The binder covered a stretch of beta strands and flanking loops on a PIG-L family deacetylase from Streptomyces. This surface offered a strand edge for backbone pairing, aliphatic side chains to pack against, and a patch of tryptophans near an arginine. All structures and binding effects described here were computed, not measured.

Target sequence: MAGDGSGRLTVTAIGPSGLGTFARRQTAASGGWGEWQPLFGWSAAAPALAVNADGRLEAFSLSPGGARLNHRWQTSPGGDVHPGGEFGEPGIRLVATPTAALDATGRLHVFAVTVAGRIRRRVQSGPSGGWHPWTAFGDRTVAPVVAGTPAL

Starting minibinder, 81 residues: SRYSADDRYQGTIRVVVPAEEEGRPGLLLLQVPARPSQFDEAVEALVEAAREFPGVDADEVRRRAEARVEELAELLRRASR

Here is the predicted structure of the unmutated complex.
């Protein structure tokens, strides 16, 4: 069983062309680095990143136009990246890459703003665990910011 | 230390700097999720990664990363009260 994520860092890079997102992870705490590995292909913006309590990377990338929110994760700390799938709410478009944050109990939260200006949230059901469905987060409408999608 | 207040929290340190690809000017985005105990190492990780990219000013990467770390550290100190 992996311990926690406190010992190893993961760096991601998007080059000037925007043609891909790559990630690499330390081979040990304060150690050297593994090879750059592809994380996502095209991305509307920089992926949101968070590390689970167990050390596995979680990554979220918004497609151009905001209709799909792609989710990839490591299946073990420093391990292979699951091919991922749709993380977004069916039929909902987002204005920007969501924010991911770890709470005090070790659960990740993902916050997203829809094109209608509503805030949606998904929360892990436990530390390093699966995910509850998307729910509303408050009832206020935020002013949309024009999404700065990089050139294809 | 200023970076060890509550290691249950994490932030992502992001920097965007000028870079070159095939002679064209553009932007390089680097980011690293880190907990407070890792913030200094995270800055070094970003600087080290930046050196692998042509045309990137690693000193500028350091300056921007340190600014983000200080901002995150302050937010976490306030949240831990």
């Amino acid at each position: 069983m992996a311990g926690d994520g406190s010992g190893r860092l993961t760096v991601t890079a998007i080059g000037p062309s925007g043609l891909g997102t790559f990630a690499r992870r330390q081979t040990a705490a304060s150690g050297g680095w593994g090879e750059w590995q592809p994380l996502f292909g095209w991305s509307a913006a920089a992926p949101a990143l968070a590390v689970n309590a167990d050390g596995r990377l979680e990554a979220f990338s918004l497609s151009p136009g905001g209709a799909r929110l792609n989710h990839r994760w490591q299946t073990s700390p420093g391990g292979d990246v699951h091919p991922g799938g749709e993380f977004g709410e069916p039929g909902i478009r987002l204005v920007a890459t969501p924010t991911a944050a770890l709470d005090a109990t070790g659960r990740l939260h993902v916050f997203a703003v829809t094109v209608a200006g509503r805030i949606r949230r998904r929360v892990q059901s436990g530390p390093s665990g699966g995910w509850h469905p998307w729910t509303a987060f408050g009832d206020r409408t935020v002013a949309p910011v024009v999404a700065g999608t990089p050139a294809l | 230390s200023r970076y060890s207040a509550d290691d249950r929290y994490q932030g992502t340190i992001r920097v965007v700097v000028p870079a070159e690809e095939e002679g064209r000017p553009g932007l390089l985005l680097l980011q690293v999720p880190a907990r407070p105990s890792q913030f200094d190492e995270a800055v070094e990780a970003l600087v080290e990664a930046a050196r692998e990219f042509p045309g990137v000013d690693a000193d500028e990467v350091r300056r921007r990363a340190e600014a983000r770390v200080e901002e995150l550290a302050e937010l976490l100190r306030r949240a831990s009260r």

The binder's second strand paired with target Thr12 and Ile14, while its first helix lay across target Leu9, Trp33 and Trp36. Each round made substitutions in the running best, initially this starting design.

Round 1 changed glutamate 21 to leucine, leucine 29 to isoleucine and glutamate 41 to isoleucine. Glu21, on the first strand, had hydrogen-bonded to target Ser17, Leu29 had paired with target Ile14, and Glu41, on the first helix, had hydrogen-bonded to target Gln26 and Ser30. Together the substitutions weakened predicted binding. Ile29 kept the pairing, but Leu21 and Ile41 could only pack, so the lost hydrogen bonds were the likely cost.

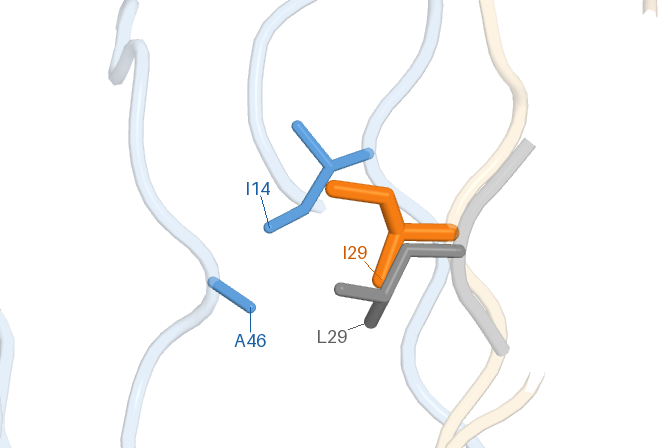
Leucine 29 to isoleucine beside target Ile14 and Ala46, with the old side chain gray, the new one orange and target residues blue. In every panel, a dashed line is a polar contact in that particular model; some don't hold up in repeat predictions, and the text doesn't count them.

Round 2 changed aspartate 7 to glutamate, glutamine 10 to glutamate and glutamate 48 to glutamine. Asp7 had made no lasting contact. Gln10, in the same loop, had rested against target Ala50, Val51 and Leu102 and hydrogen-bonded to the Val51 backbone, while helical Glu48 had hydrogen-bonded to target Trp33. The computed verdict was greatly reduced binding. The binder shifted, Glu10 kept only Leu102, and both bonds vanished, as did one from binder Gln31 to target Thr12. Glutamate lacks glutamine's hydrogen-bond donor, which may have helped unseat the loop.

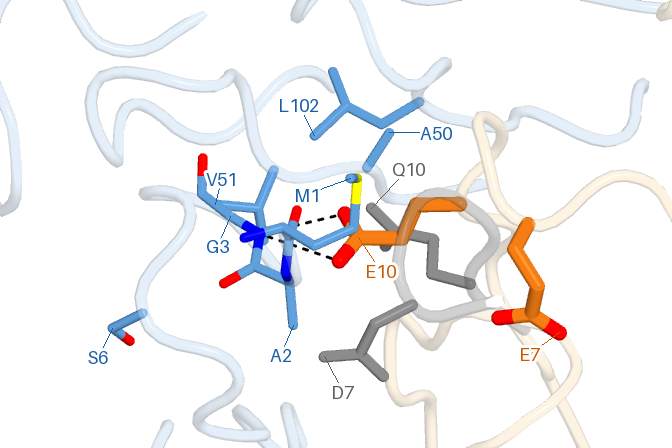
Glutamine 10 to glutamate and aspartate 7 to glutamate, with target Ala50, Val51 and Leu102.

Round 3 changed leucine 27 to asparagine on the second strand, where leucine had grazed target Ile14, Gly15 and Pro16. In the modelled complex this was an affinity-enhancing change, and the variant became the running best. Asn27 grazed the same residues, so the contacts did not explain the gain.

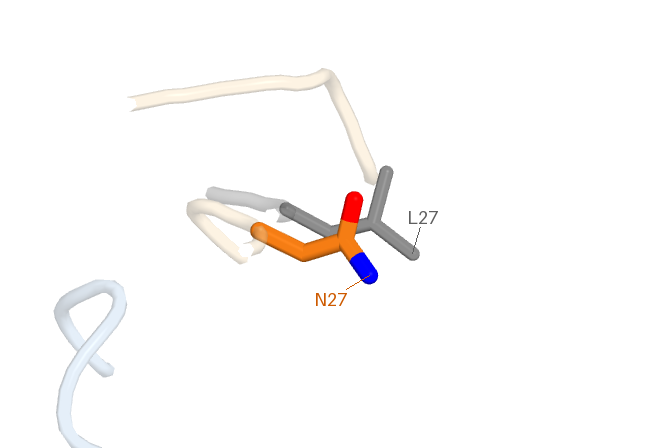
Leucine 27 to asparagine, with no target residue close enough to draw.

Round 4 changed alanine 42 to glutamine in the first helix, where alanine had lightly touched target Leu9. Computed against the running best, the outcome was strongly negative for binding. The binder could no longer be placed reliably, perhaps because the longer polar side chain did not fit there.

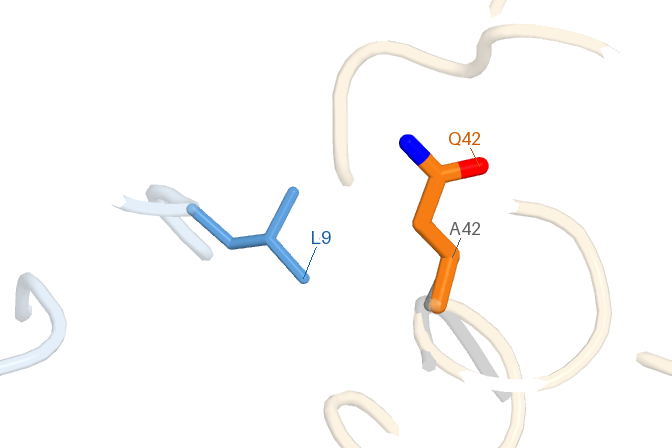
Alanine 42 to glutamine near target Leu9.

Round 5 changed glutamate 21 to isoleucine, alanine 42 to glutamate and leucine 75 to isoleucine. Glu21 had hydrogen-bonded to target Ser17, while Ala42 and second-helix Leu75 had brushed target Leu9 and Pro150, respectively. The variant showed far poorer predicted binding. Again no trustworthy arrangement emerged. Round 4 cast suspicion on position 42, although Ile21 also removed a hydrogen-bonding side chain.

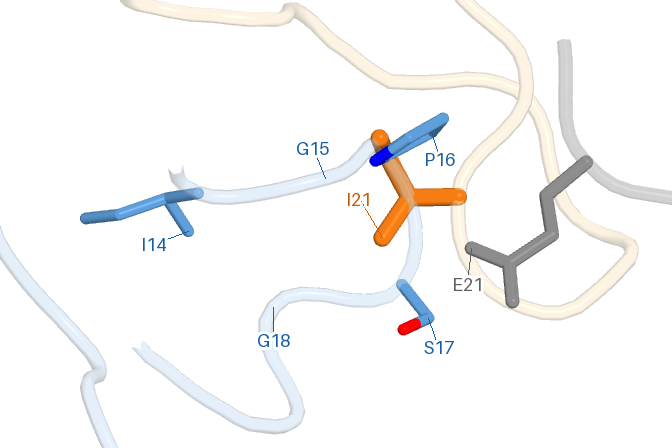
Glutamate 21 to isoleucine, laid onto the earlier design's pose beside target Pro16 and Ser17.

Round 6 changed glutamine 38 to phenylalanine in the first helix, where glutamine had leaned on target Leu9. Against the target, this made for a worse predicted binder. The ring only skimmed target Gly7 and Leu9, suggesting that a rigid aromatic fitted less well than a flexible chain.

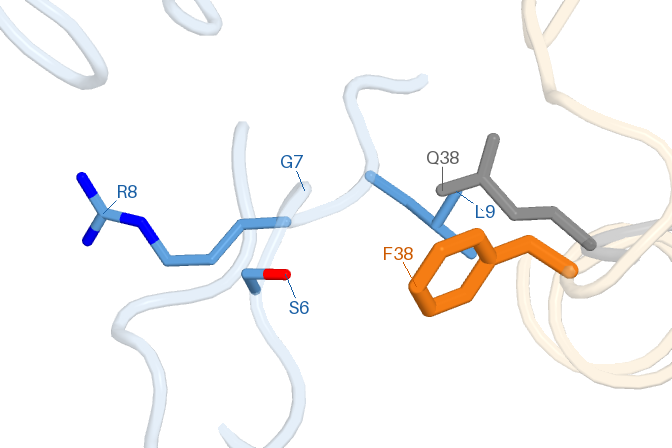
Glutamine 38 to phenylalanine near target Gly7 and Leu9.

Round 7 changed alanine 58 to leucine, at a second-helix site without persistent target contact. This had essentially no effect on predicted binding and was not kept. Leucine did not engage the target either. Binder Thr12 lost its hydrogen bond to the target Leu49 backbone and binder Ala19 left target Pro16, apparently at little cost.

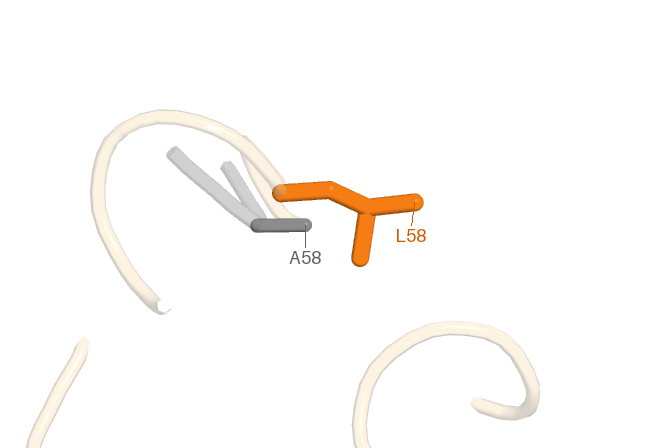
Alanine 58 to leucine, with no target residue near enough to show.

Round 8 changed arginine 8 to glutamate, glutamine 38 to leucine and leucine 75 to glutamate. Loop residue Arg8 had lain against target Ala104 and Gln38 against target Leu9, while Leu75 had just reached target Pro150. The predicted verdict was sharply reduced binding. Leu38 still met Leu9, but Glu8 only brushed target Leu102, Glu75 found no regular partner, and binder Gln10 left target Ala50. A disturbed loop was one plausible cause, though no substitution was isolated.

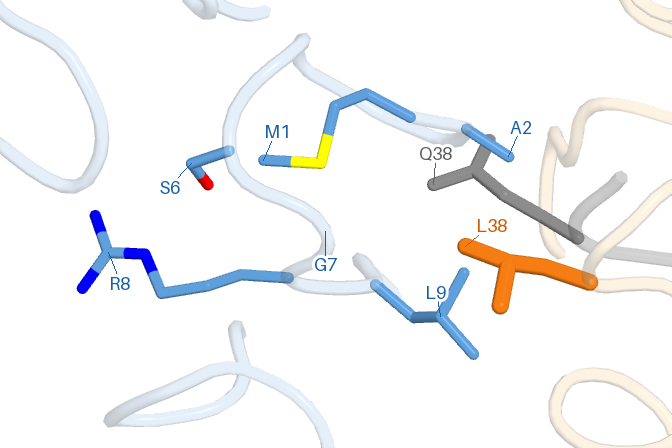
Glutamine 38 to leucine near target Gly7, Arg8 and Leu9.

Round 9 changed glutamine 10 to methionine, alanine 42 to glycine and phenylalanine 53 to leucine. Gln10 had hydrogen-bonded to target Val51, Ala42 had grazed target Leu9, and Phe53, just beyond the first helix, had covered target Ala13. In the modelled complex this was a strongly affinity-reducing change. Met10 made only glancing contacts, and Leu53 lost Ala13. Either loss could have mattered, as could glycine's tendency to loosen a helix.

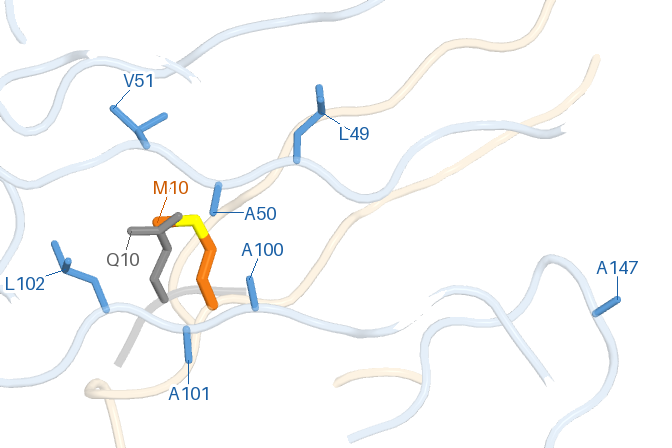
Glutamine 10 to methionine near target Ala50, Val51, Ala100 and Ala101.

Round 10 changed leucine 29 to alanine, proline 33 to valine and leucine 46 to tryptophan. On the second strand, Leu29 had packed against target Ile14 and Ala46, and Pro33 against target Leu49 and Val51. Helical Leu46 had skimmed target Val11. Compared with the running best, the computed outcome was heavily negative for binding. Ala29 kept its backbone pairing but lost Ala46, Val33 made only faint contacts, and Trp46 made none that lasted. The binder shifted, its Gln10 moving from target Val51 to Leu102. Removing bulk in one place while adding it in another probably upset the fit.

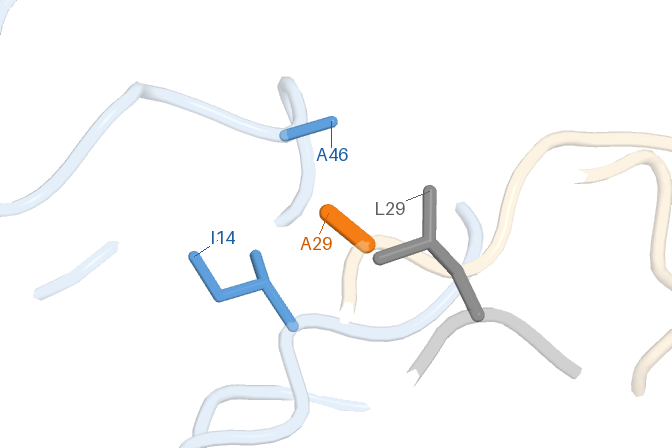
Leucine 29 to alanine beside target Ile14 and Ala46.

Round 11 changed glutamate 52 to valine in the first helix. The glutamate had formed a salt bridge with target Arg24 and a hydrogen bond with target Trp36. The variant showed much poorer predicted binding. Valine scarcely reached either partner, and binder Glu48 also lost its bond to target Trp33. The carboxylate probably anchored this end of the helix by matching the arginine's charge and accepting a bond from the tryptophan's ring NH.

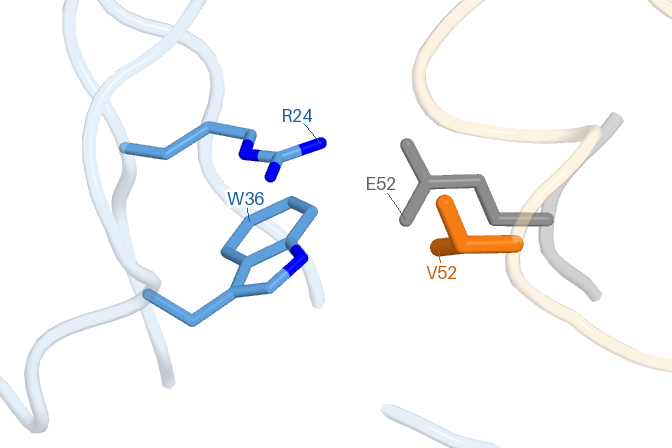
Glutamate 52 to valine beside target Arg24 and Trp36.

Round 12 changed glycine 11 to valine on the first strand, where glycine had brushed target Gly148. This made for a worse binder in the prediction. Val11 held no contact, and neighbouring Gln10 slipped off target Ala50. A branched side chain may have restricted the backbone shape that positioned Gln10.

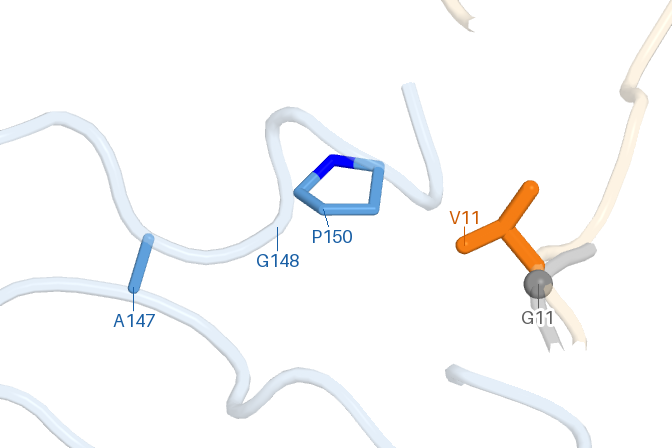
Glycine 11 to valine near target Ala147, Gly148 and Pro150.

Round 13 changed alanine 45 to methionine, where the first helix had sat against target Trp33. The substitution greatly weakened predicted binding. Methionine reached target Leu9, Thr10, Val11 and Gln26 as well as Trp33, yet binder Gln10 lost target Ala50 and binder Thr12 lost its bond to target Leu49. The extra bulk may have acted as a wedge, adding local contacts at the expense of the overall fit.

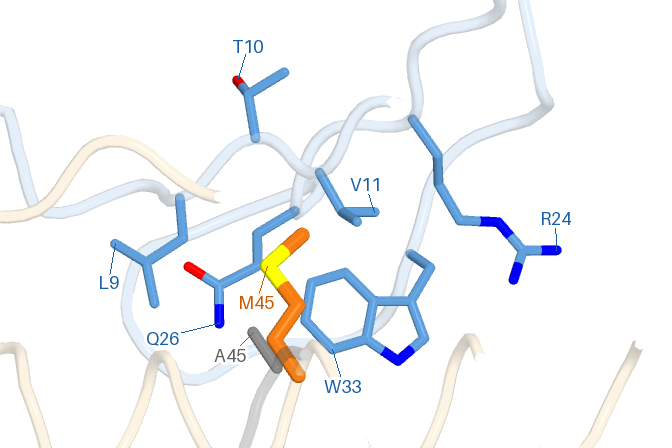
Alanine 45 to methionine among target Leu9, Val11, Gln26 and Trp33.

Round 14 changed arginine 14 to glutamate, proline 33 to valine and leucine 75 to arginine. First-strand Arg14 had grazed target Ala46, Pro33 had rested on target Leu49 and Val51, and Leu75 had brushed target Pro150. The computed verdict was improved binding, and all three were carried forward. Glu14 settled against Pro150, Val33 kept proline's partners, and Arg75 had no lasting contact. Binder Gln38 gained a hydrogen bond to the target Gly7 backbone, though some poorer variants had also made it. The new packing or valine's preference for strands may have helped, but credit could not be assigned.

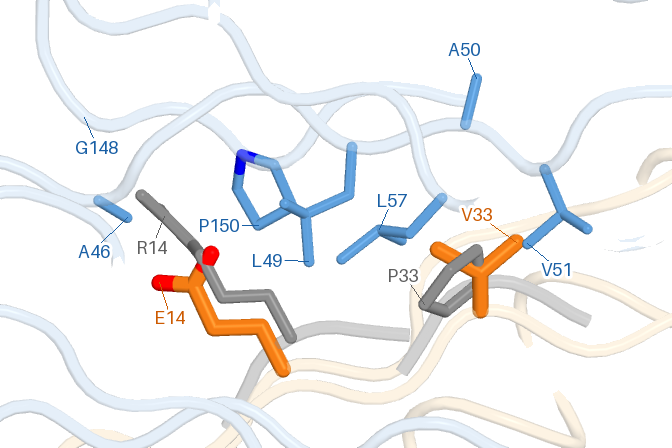
Proline 33 to valine and arginine 14 to glutamate, with target Ala46, Leu49, Val51 and Pro150.

Round 15 changed leucine 29 to isoleucine alone. Leucine had paired with the target Ile14 backbone and packed against Ile14 and Ala46. In the modelled complex this was a roughly affinity-neutral change, and it was not kept. Isoleucine preserved those contacts, suggesting that the glutamate replacements had caused the loss in round 1, although the surrounding sequence now differed.

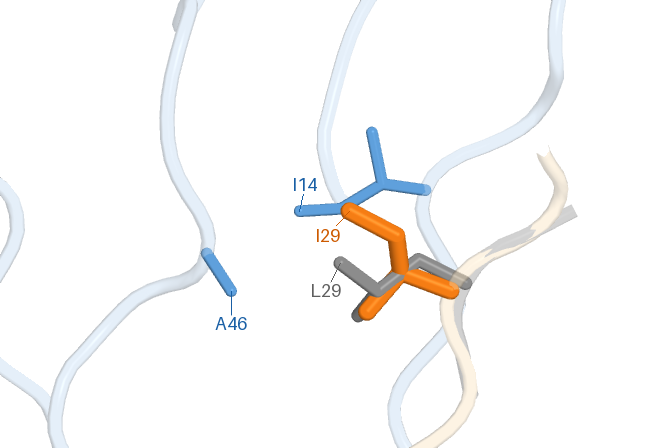
Leucine 29 to isoleucine next to target Ile14 and Ala46.

Round 16 changed glutamate 14 to aspartate, glutamate 48 to arginine and arginine 75 to asparagine. Glu14 had lain against target Pro150, Glu48 had hydrogen-bonded to target Trp33, and Arg75 had lacked a regular partner. Computed against the running best, the outcome was about flat for binding, and none was kept. Asp14 only grazed target Thr149, Arg48 packed against Trp33, and Asn75 remained unengaged. New packing, including binder Leu46 on target Val11, may have offset the losses.

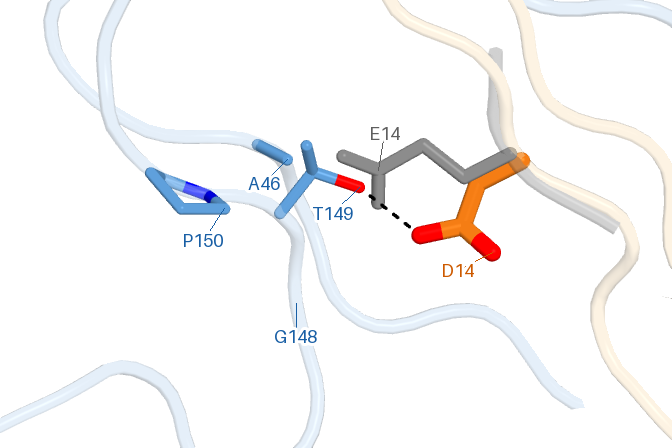
Glutamate 14 to aspartate near target Ala46, Gly148, Thr149 and Pro150.

The best design overall came from round 14 and was predicted to bind far better than the start. It carried arginine 14 to glutamate, leucine 27 to asparagine, proline 33 to valine and leucine 75 to arginine.

Final sequence: SRYSADDRYQGTIEVVVPAEEEGRPGNLLLQVVARPSQFDEAVEALVEAAREFPGVDADEVRRRAEARVEELAERLRRASR

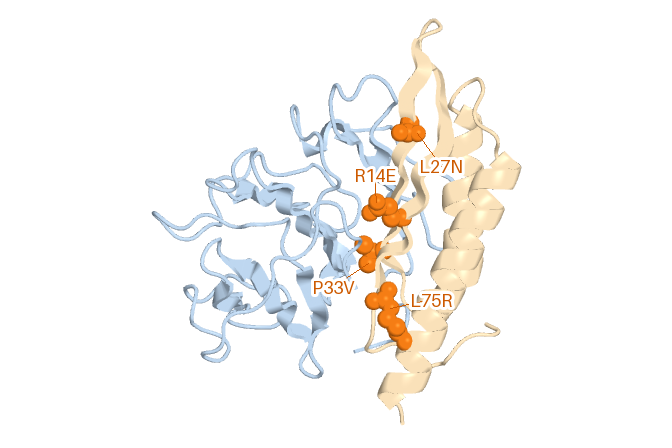
The final complex, with the target pale blue, the binder pale orange and side chains that differ from the start as orange spheres.

For this target, the predictions favored a binder strand pairing through positions 29 and 31 with target Ile14 and Thr12, supported by aliphatic side chains: leucine or isoleucine at 29, leucine at 30 and valines at 32 and 33. Around it they favored specific polar partners, most clearly Glu52 for target Arg24 and Trp36. Combined substitutions also pointed to Gln10 for the target Val51 backbone, Glu21 for target Ser17, and Glu41 for target Gln26 and Ser30. At the fringe, asparagine was preferred to leucine at 27, while positions 14, 48, 58 and 75 tolerated some variation.

The predictions also favored keeping the binder's Gly11, Ala42 and Ala45 small. They argued against adding bulk at those sites, even when it brought new contacts, against phenylalanine at 38, and against trading the hydrogen-bonding anchors for hydrophobic side chains.